# Antibody substitutions at the surface of an ArsR family regulator

The target is an ArsR family transcriptional regulator from Gammaproteobacteria: MFALKGVLRADTQEKILIYLLTRESGYGSEIAAFYSVAVNPVQKQLARLESDGVVVSHLVGKVRVFQLNPRYPFLEPLKLLLKAALNAYPPALSQALLIKRTRPRQAGKPLVAARTTEE

The starting binder is an antibody Fv: VH: QVQLVQSGAEVKKPGSSVKVSCKASGGTLSYDMVHWVRQAPGQGLEWMGIIVFPSGNAYYNQRFKGRVTITADESTSTAYMELSSLRSEDTAVYYCARQDGSEDKYKGMDVWGQGTLVTVSS VL: DIVMTQTPLSLSVTPGQPASISCRSSQSLDEDGLDGPLHWYLQKPGQSPQLLIYEDSNRFSGVPDRFSGSGSGTDFTLKISRVEAEDVGVYYCMQNLQLLLTFGQGTKLEIK

Co-folded model of the target and the binder:
């Protein structure tokens, strides 16, 4: 599913960057919930991306909200790479990422069509 | 600072359901995550699922095959876990545990409730 | 699923002596060479679990410095430099890399 494994160090970095590209901002648990993944890796990669200047953050209440750093020197090439990856995603995922919410909160189900792993 | 207070012990018949509450006091659960973890007598810890505030998205351990429903009431800072079609092997202590979603916190489950004993017997 | 395997399952230690608990994962917990999402919990007799070590090696607030965590990849260790009576209980490792979150079986620490 994710297209940048050979370029990015982790699938989690791609998930974060694509989320911030398409949805403009996000915080750790929100991003993890969208992809139905554990939150610890998302939080660590957000911290790493901020330390490296790729994203910036600010406090909103008690949460730290992240966005792509508008002063990142390679922002436009990065956006082009991320858009190319987004176009290679399954349509259901691409559409879920691009649809802005029209209601306050949706309980219960993630927007991402994750594959079910048989146990 | 934040404390999680769970509802009291319950004795249930097989085939019935139980709903355990987990209320935050001394703070709120805004933007936090609440895990549910159970421990059968003399056994280890088993993760049951998580709910993420404020979205209300919940994710479940598939070993429970849809018998678990985790919900939240953000206005009262309370999470709930309901387990249906109870079996004797569901006899356990059920814990809720908060994972802090606030800034710069990359910690595990840092606040735990006192546990709720659920006994399933005929 | 990521299976977490602890050794030993039981440990008897003379007060003042060191203790070491191993946790192995069925797959690497490393991502980008960063510290893995491996946490340690202590459950003292009759109590709820409490967070001890987070992200491999960081002591949680109030945890004495005689506790240390280390490791990477698939192999992780919790060490207690000098065991005290208050350290009795069951120690659990837990991975937070993937849903389903999973615990090790637990290691019971006793004073002999």
């Amino acid at each position: 599913m994710f297209a940048l494994k050979g370029v990015l160090r982790a699938d989690t970095q791609e998930k974060i960057l694509i989320y911030l590209l398409t949805r403009e901002s996000g915080y750790g648990s929100e991003i993890a919930a969208f992809y139905s993944v554990a939150v610890n890796p998302v939080q660590k990669q957000l911290a790493r991306l901020e330390s490296d200047g790729v994203v910036v953050s600010h406090l909103v209440g008690k949460v730290r909200v992240f966005q792509l750093n508008p002063r990142y020197p390679f922002l436009e090439p990065l956006k082009l790479l991320l858009k190319a990856a987004l176009n290679a995603y399954p349509p259901a995922l691409s559409q879920a990422l691009l649809i802005k919410r029209t209601r306050p909160r949706q309980a219960g189900k993630p927007l991402v069509a994750a594959r079910t792993t048989e146990e | 600072q934040v404390q999680l207070v769970q509802s009291g012990a319950e004795v249930k018949k097989p085939g019935s359901s139980v709903k355990v509450s987990c209320k935050a006091s001394g703070g709120t659960l805004s933007y936090d995550m609440v895990h549910w973890v159970r421990q059968a007598p003399g056994q280890g810890l088993e993760w049951m699922g998580i709910i993420v505030f404020p979205s209300g998205n919940a994710y479940y351990n598939q070993r429970f095959k849809g018998r678990v429903t985790i919900t939240a009431d953000e206005s009262t800072s309370t999470a709930y876990m309901e387990l249906s079609s109870l079996r004797s092997e569901d006899t356990a202590v059920y814990y809720c545990a908060r994972q802090d979603g606030s800034e710069d916190k990359y910690k595990g489950m840092d606040v735990w409730g006192q546990g709720t004993l659920v006994t399933v017997s005929s | 699923d990521i299976v977490m395997t602890q050794t030993p399952l039981s440990l008897s230690v003379t007060p003042g002596q060191p203790a070491s608990i191993s946790c192995r994962s069925s797959q690497s917990l490393d991502e980008d060479g960063l510290d893995g999402p491996l946490h340690w919990y202590l459950q003292k007799p009759g109590q709820s679990p409490q967070l001890l070590i987070y992200e491999d090696s960081n002591r949680f607030s109030g945890v004495p410095d005689r506790f240390s965590g280390s490791g990477s990849g698939t192999d992780f260790t919790l060490k207690i430099s000098r065991v005290e009576a208050e350290d009795v209980g069951v120690y659990y490792c837990m991975q937070n890399l993937q849903l389903l979150l999973t615990f090790g079986q637990g290691t019971k620490l006793e004073i002999k």

The site spans the target's helical residues around Ser29 to Ala33 and Val39 to Arg48, plus the loop between them. Arg9, Thr12 and the stretch around Lys62 also contribute. Numbering runs sequentially along each chain and follows no antibody scheme.

Every structure here is predicted, and every verdict on binding is computed from those structures rather than measured. Each candidate is compared with the parent sequence, meaning the best design so far.

## Light-chain Leu99Ile

What happens when light-chain Leu99, which rests against the target's Ser36, Val37 and Ala38, becomes its isomer isoleucine? Predicted binding is much weaker. No reliable pose emerges, so contacts cannot explain why such a modest substitution costs so much.

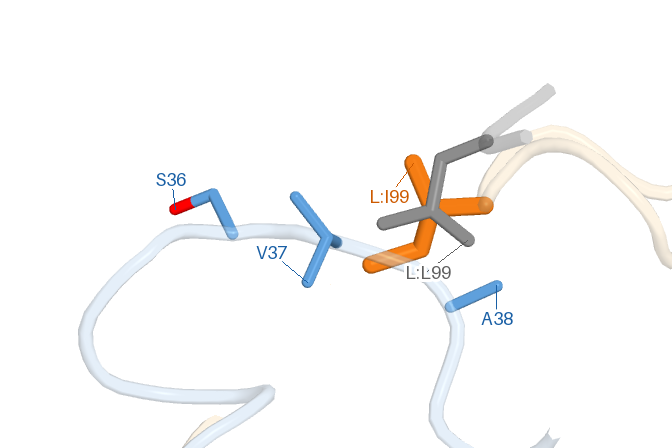
Light-chain Leu99Ile, with the old side chain in gray, the new one in orange, and target residues Ser36, Val37 and Ala38 in blue. Throughout, dashed lines are the polar contacts of just the one model drawn; only those that persist from model to model count as bonds in the text.

## Heavy-chain Tyr31Arg

Heavy-chain Tyr31, in CDR-H1, lies against the target's Tyr27, Lys62 and Val63. Can arginine take its place? This candidate is far less likely to bind, by the model, and its placement is uncertain. A positive charge beside Lys62 may be the trouble.

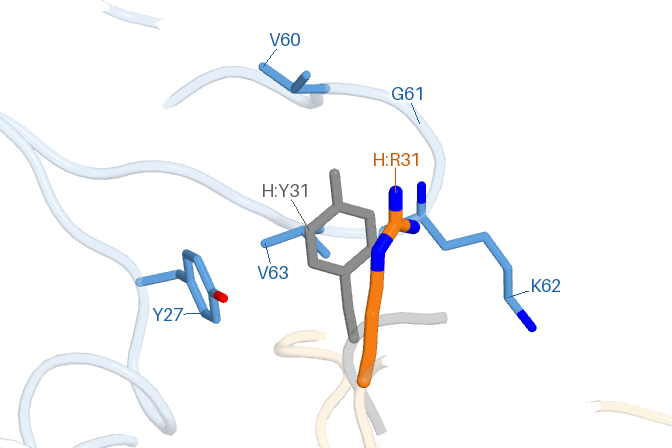
Heavy-chain Tyr31Arg near the target's Tyr27, Lys62 and Val63.

## Light-chain Glu31Gln

In CDR-L1, light-chain Glu31 touches the target's Ala10 and hydrogen-bonds to Thr12. How does its neutral counterpart, glutamine, fare? Predicted affinity falls, and the model offers no trustworthy pose. Since the shape hardly changes, the negative charge probably matters.

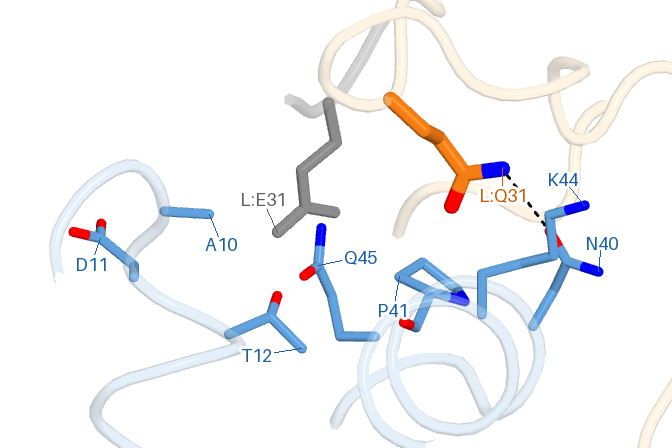
Light-chain Glu31Gln among target residues including Ala10, Thr12 and Gln45.

## Light-chain Glu31Ala

What if the same glutamate, with its contacts to the target's Ala10 and Thr12, is trimmed to alanine? The candidate is expected to be a much weaker binder. Its pose is too uncertain to interpret, but losing both charge and side-chain hydrogen bonding plausibly costs more than losing charge alone.

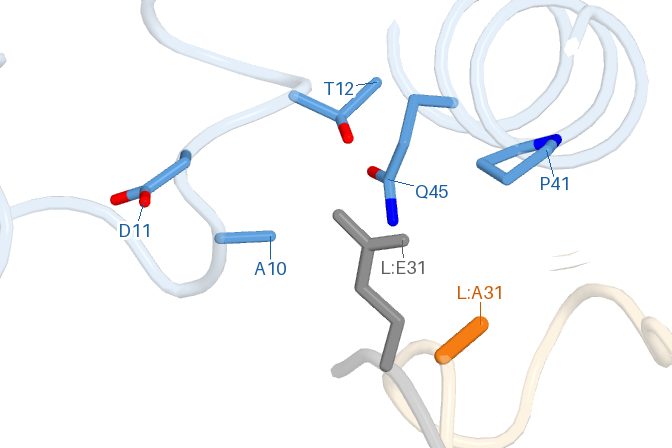
Light-chain Glu31Ala overlaid on the parent's pose, near the target's Ala10, Thr12 and Gln45.

## Heavy-chain Met33Phe

Heavy-chain Met33 sits against the target's Ser29 and Val39. Does phenylalanine suit this CDR-H1 position? Predicted affinity falls sharply, with no dependable complex to inspect. A rigid ring may not fit where flexible methionine does.

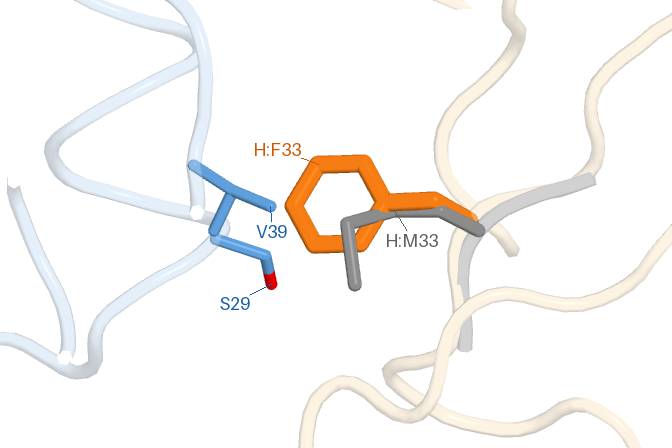
Heavy-chain Met33Phe overlaid on the parent's pose, beside the target's Ser29 and Val39.

## Heavy-chain Val52Phe

In CDR-H2, heavy-chain Val52 contacts the target's Ser29. What does phenylalanine do here? Predicted binding is stronger, and this candidate becomes the parent sequence.

The ring settles on the target's Ala32 and Ala33, whose small side chains probably leave room for a broad nonpolar partner. The pose also shifts, and the backbone of heavy-chain Tyr31 gains a hydrogen bond to the target's Ser29. Meanwhile, heavy-chain Ser30 and Asp32 lose their bonds to the target's Lys62, and heavy-chain Tyr59 leaves the target's Ser36.

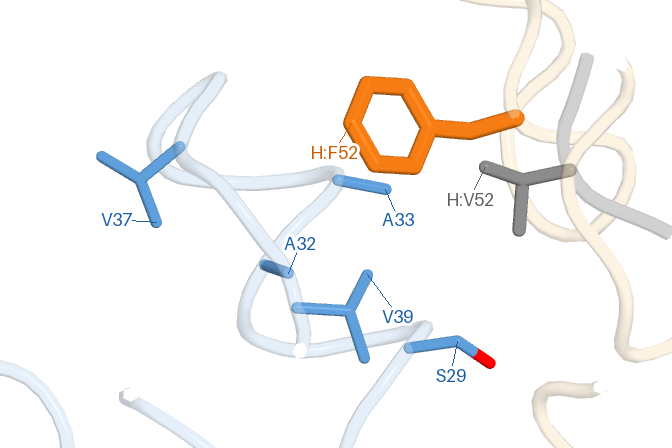
Heavy-chain Val52Phe with the target's Ser29, Ala32, Ala33 and Val39.

## Light-chain Pro37Phe

Light-chain Pro37, in CDR-L1, touches the target's Asn40. Is there room for phenylalanine? Predicted affinity rises, and the substitution is carried forward. The ring keeps the Asn40 contact and extends to the target's Pro41 and Lys44, while light-chain Glu31 gains a hydrogen bond to the target's Gln45. Covering the proline ring and the lysine's hydrocarbon stem likely helps.

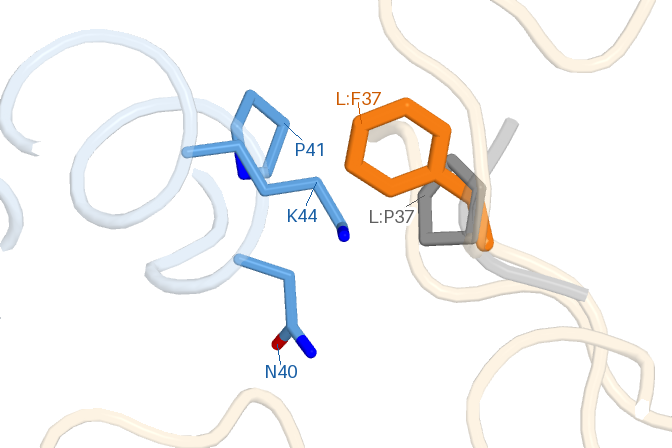
Light-chain Pro37Phe beside the target's Asn40, Pro41 and Lys44.

## Light-chain Leu99Tyr

In CDR-L3, light-chain Leu99 now rests on the target's Val37 and Ala38. How does tyrosine compare? By the model, this candidate is much less likely to bind.

Tyrosine only grazes the target's loop, and the pose moves. Light-chain Asp32 gains a hydrogen bond to the target's Gln45, but the target's Tyr27 and Ser29 lose contact with heavy-chain Tyr31, as does its Ala32 with heavy-chain Phe52. The bulky ring seems to unsettle the wider interface.

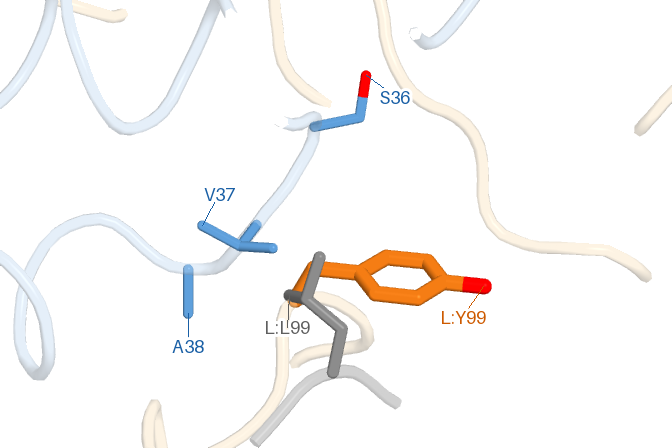
Light-chain Leu99Tyr at the target's Ser36, Val37 and Ala38.

## Light-chain Asn96Gln

Light-chain Asn96, also in CDR-L3, lies against the target's Asn40 and hydrogen-bonds to it. Does lengthening it to glutamine matter? Predicted binding is about the same, so the parent sequence keeps asparagine. Glutamine makes the same contacts, suggesting that either neutral amide serves.

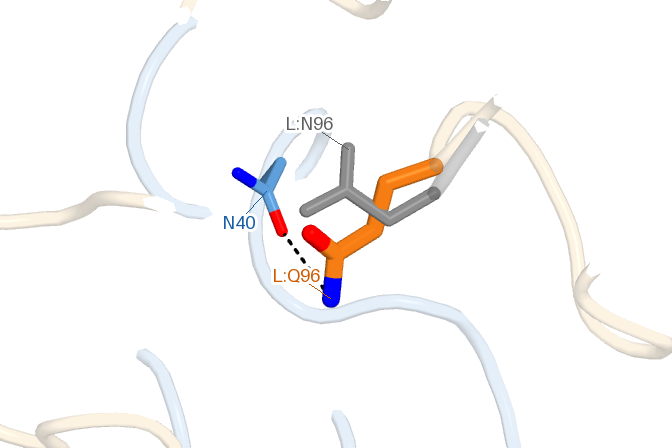
Light-chain Asn96Gln next to the target's Asn40.

## Light-chain Leu99Ile with both phenylalanines present

How does isoleucine fare in the current parent sequence, where light-chain Leu99 contacts the target's Val37 and Ala38? This time the candidate is expected to be a stronger binder, and it becomes the parent sequence.

In a shifted pose, isoleucine lies against the target's Ser36 and Val37, and heavy-chain Tyr31 loses its backbone hydrogen bond to the target's Ser29. These contacts do not clearly explain the gain. The phenylalanines may seat the antibody in a way that suits isoleucine's branching, though neither can be credited alone.

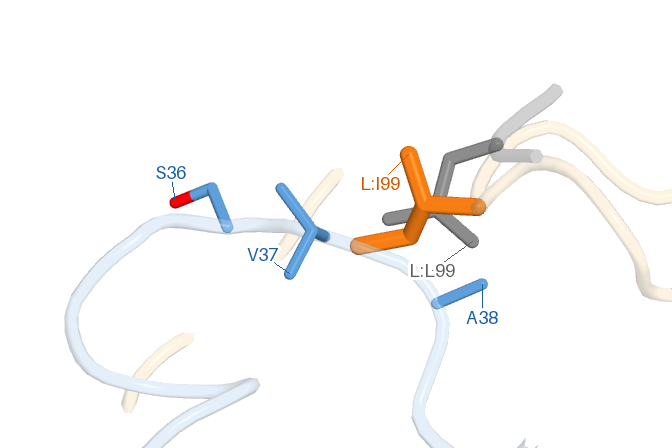
Light-chain Leu99Ile alongside the target's Ser36, Val37 and Ala38.

## Heavy-chain Tyr31Gly

Heavy-chain Tyr31 still contacts the target's Tyr27, Lys62 and Val63. What if glycine removes the side chain altogether? Predicted affinity is essentially unchanged, and tyrosine stays. Glycine gives up the packing but makes a backbone hydrogen bond to the target's Ser29, which may compensate. Arginine's earlier penalty may therefore reflect what it adds, although the parent sequences differ.

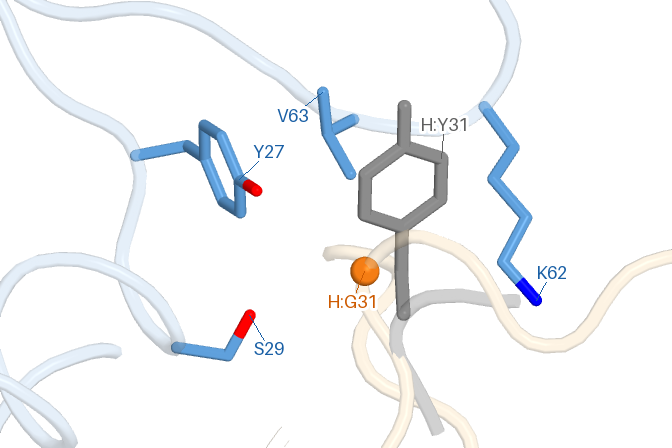
Heavy-chain Tyr31Gly with the target's Tyr27, Ser29, Lys62 and Val63.

## Light-chain Gly33Gln

Light-chain Gly33 only brushes the target's Arg48. What comes of substituting glutamine? Predicted binding is far weaker. Glutamine makes just glancing contact with the target's Arg9 and Arg48, which does not explain the drop. Perhaps CDR-L1 needs a backbone shape that glycine adopts more easily.

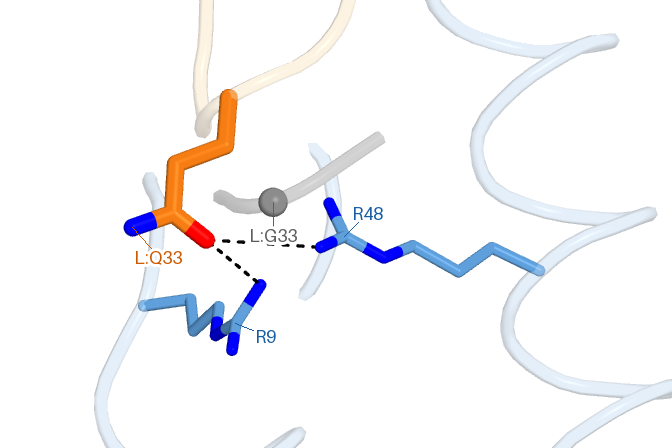
Light-chain Gly33Gln near the target's Arg9 and Arg48.

## Light-chain Asp32Trp

Light-chain Asp32 leans on the target's Arg9, forms salt bridges with Arg9 and Arg48, and hydrogen-bonds to Arg48 through its own backbone. Can tryptophan stand in? Predicted affinity falls steeply. Tryptophan keeps that backbone bond, contacts the target's Arg9 and Ala10, and hydrogen-bonds to the Arg9 backbone. The salt bridges are gone, however, and packing apparently cannot replace them.

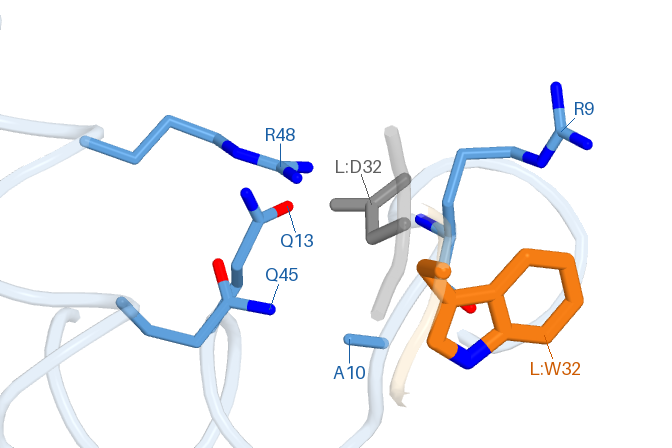
Light-chain Asp32Trp among target residues including Arg9, Ala10 and Arg48.

## Light-chain Asn96Glu

What if light-chain Asn96, the hydrogen-bonding partner of the target's Asn40, becomes glutamate? The candidate is expected to be a weaker binder. Glutamate still touches Asn40 but bonds to its backbone, while light-chain Glu55 gains contact with the target's Lys44. Since similarly sized glutamine is tolerated, charge is the likely cause.

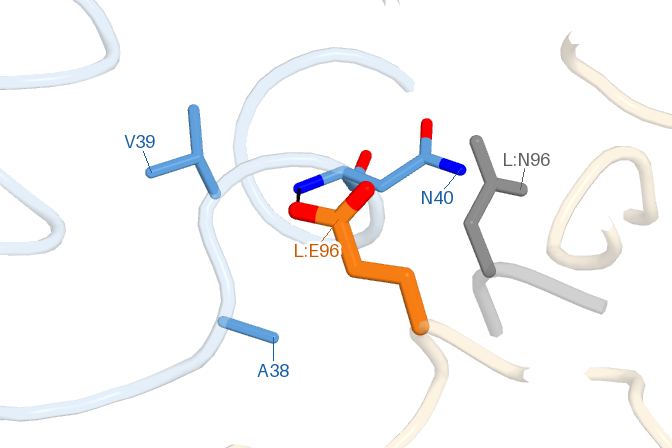
Light-chain Asn96Glu beside the target's Ala38, Val39 and Asn40.

## Light-chain Glu31Leu

Light-chain Glu31 now touches the target's Ala10 and hydrogen-bonds to Thr12 and Gln45. How does nonpolar leucine do? The model makes this candidate far less likely to bind. Leucine rests on the target's Pro41 instead, and neighboring light-chain Asp32 loses its salt bridge to the target's Arg48. Glutamate thus appears to support a polar network beyond its own contacts.

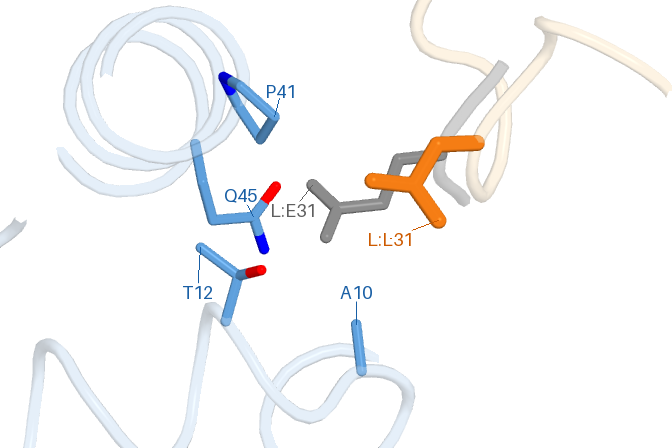
Light-chain Glu31Leu with the target's Ala10, Thr12, Pro41 and Gln45.

## What this target wants from a binder

The best design combines heavy-chain Val52Phe with light-chain Pro37Phe/Leu99Ile, and its predicted binding is far stronger than that of the starting Fv.

Its sequence is: VH: QVQLVQSGAEVKKPGSSVKVSCKASGGTLSYDMVHWVRQAPGQGLEWMGIIFFPSGNAYYNQRFKGRVTITADESTSTAYMELSSLRSEDTAVYYCARQDGSEDKYKGMDVWGQGTLVTVSS VL: DIVMTQTPLSLSVTPGQPASISCRSSQSLDEDGLDGFLHWYLQKPGQSPQLLIYEDSNRFSGVPDRFSGSGSGTDFTLKISRVEAEDVGVYYCMQNLQILLTFGQGTKLEIK

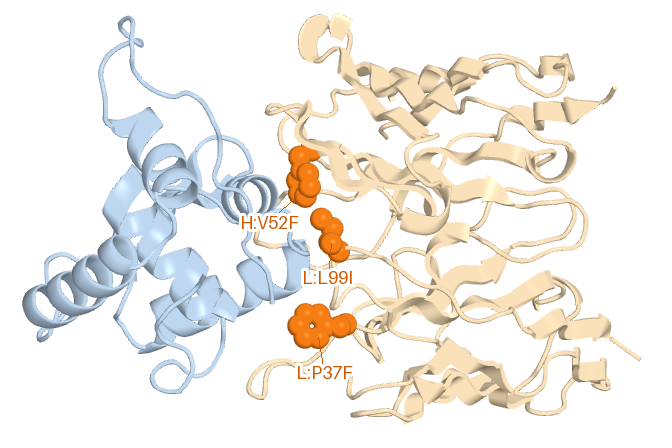
The whole final complex, with the target in pale blue, the binder in pale orange, and the side chains that differ from the start as orange spheres.

The predictions favor phenylalanine at heavy-chain 52, over the target's Ala32, Ala33 and Val39, and at light-chain 37, over its Asn40, Pro41 and Lys44. With those rings present, they prefer isoleucine at light-chain 99, although that substitution fares badly in the starting design.

The favored polar contacts come from acidic light-chain Glu31, facing the target's Thr12 and Gln45, and light-chain Asp32, paired with the target's Arg9 and Arg48. A neutral amide at light-chain 96 suits the target's Asn40. In the final model, heavy-chain Asp32 and Asp100 also form salt bridges with the target's Lys62, though no candidate tests them.

The predictions argue against adding bulk indiscriminately: heavy-chain 33 does better with methionine than phenylalanine, light-chain 33 with glycine than glutamine, and light-chain 99 with an aliphatic side chain than tyrosine. They also disfavor removing either of those light-chain acids, placing glutamate at light-chain 96, or placing arginine at heavy-chain 31, where tyrosine and glycine do about equally well.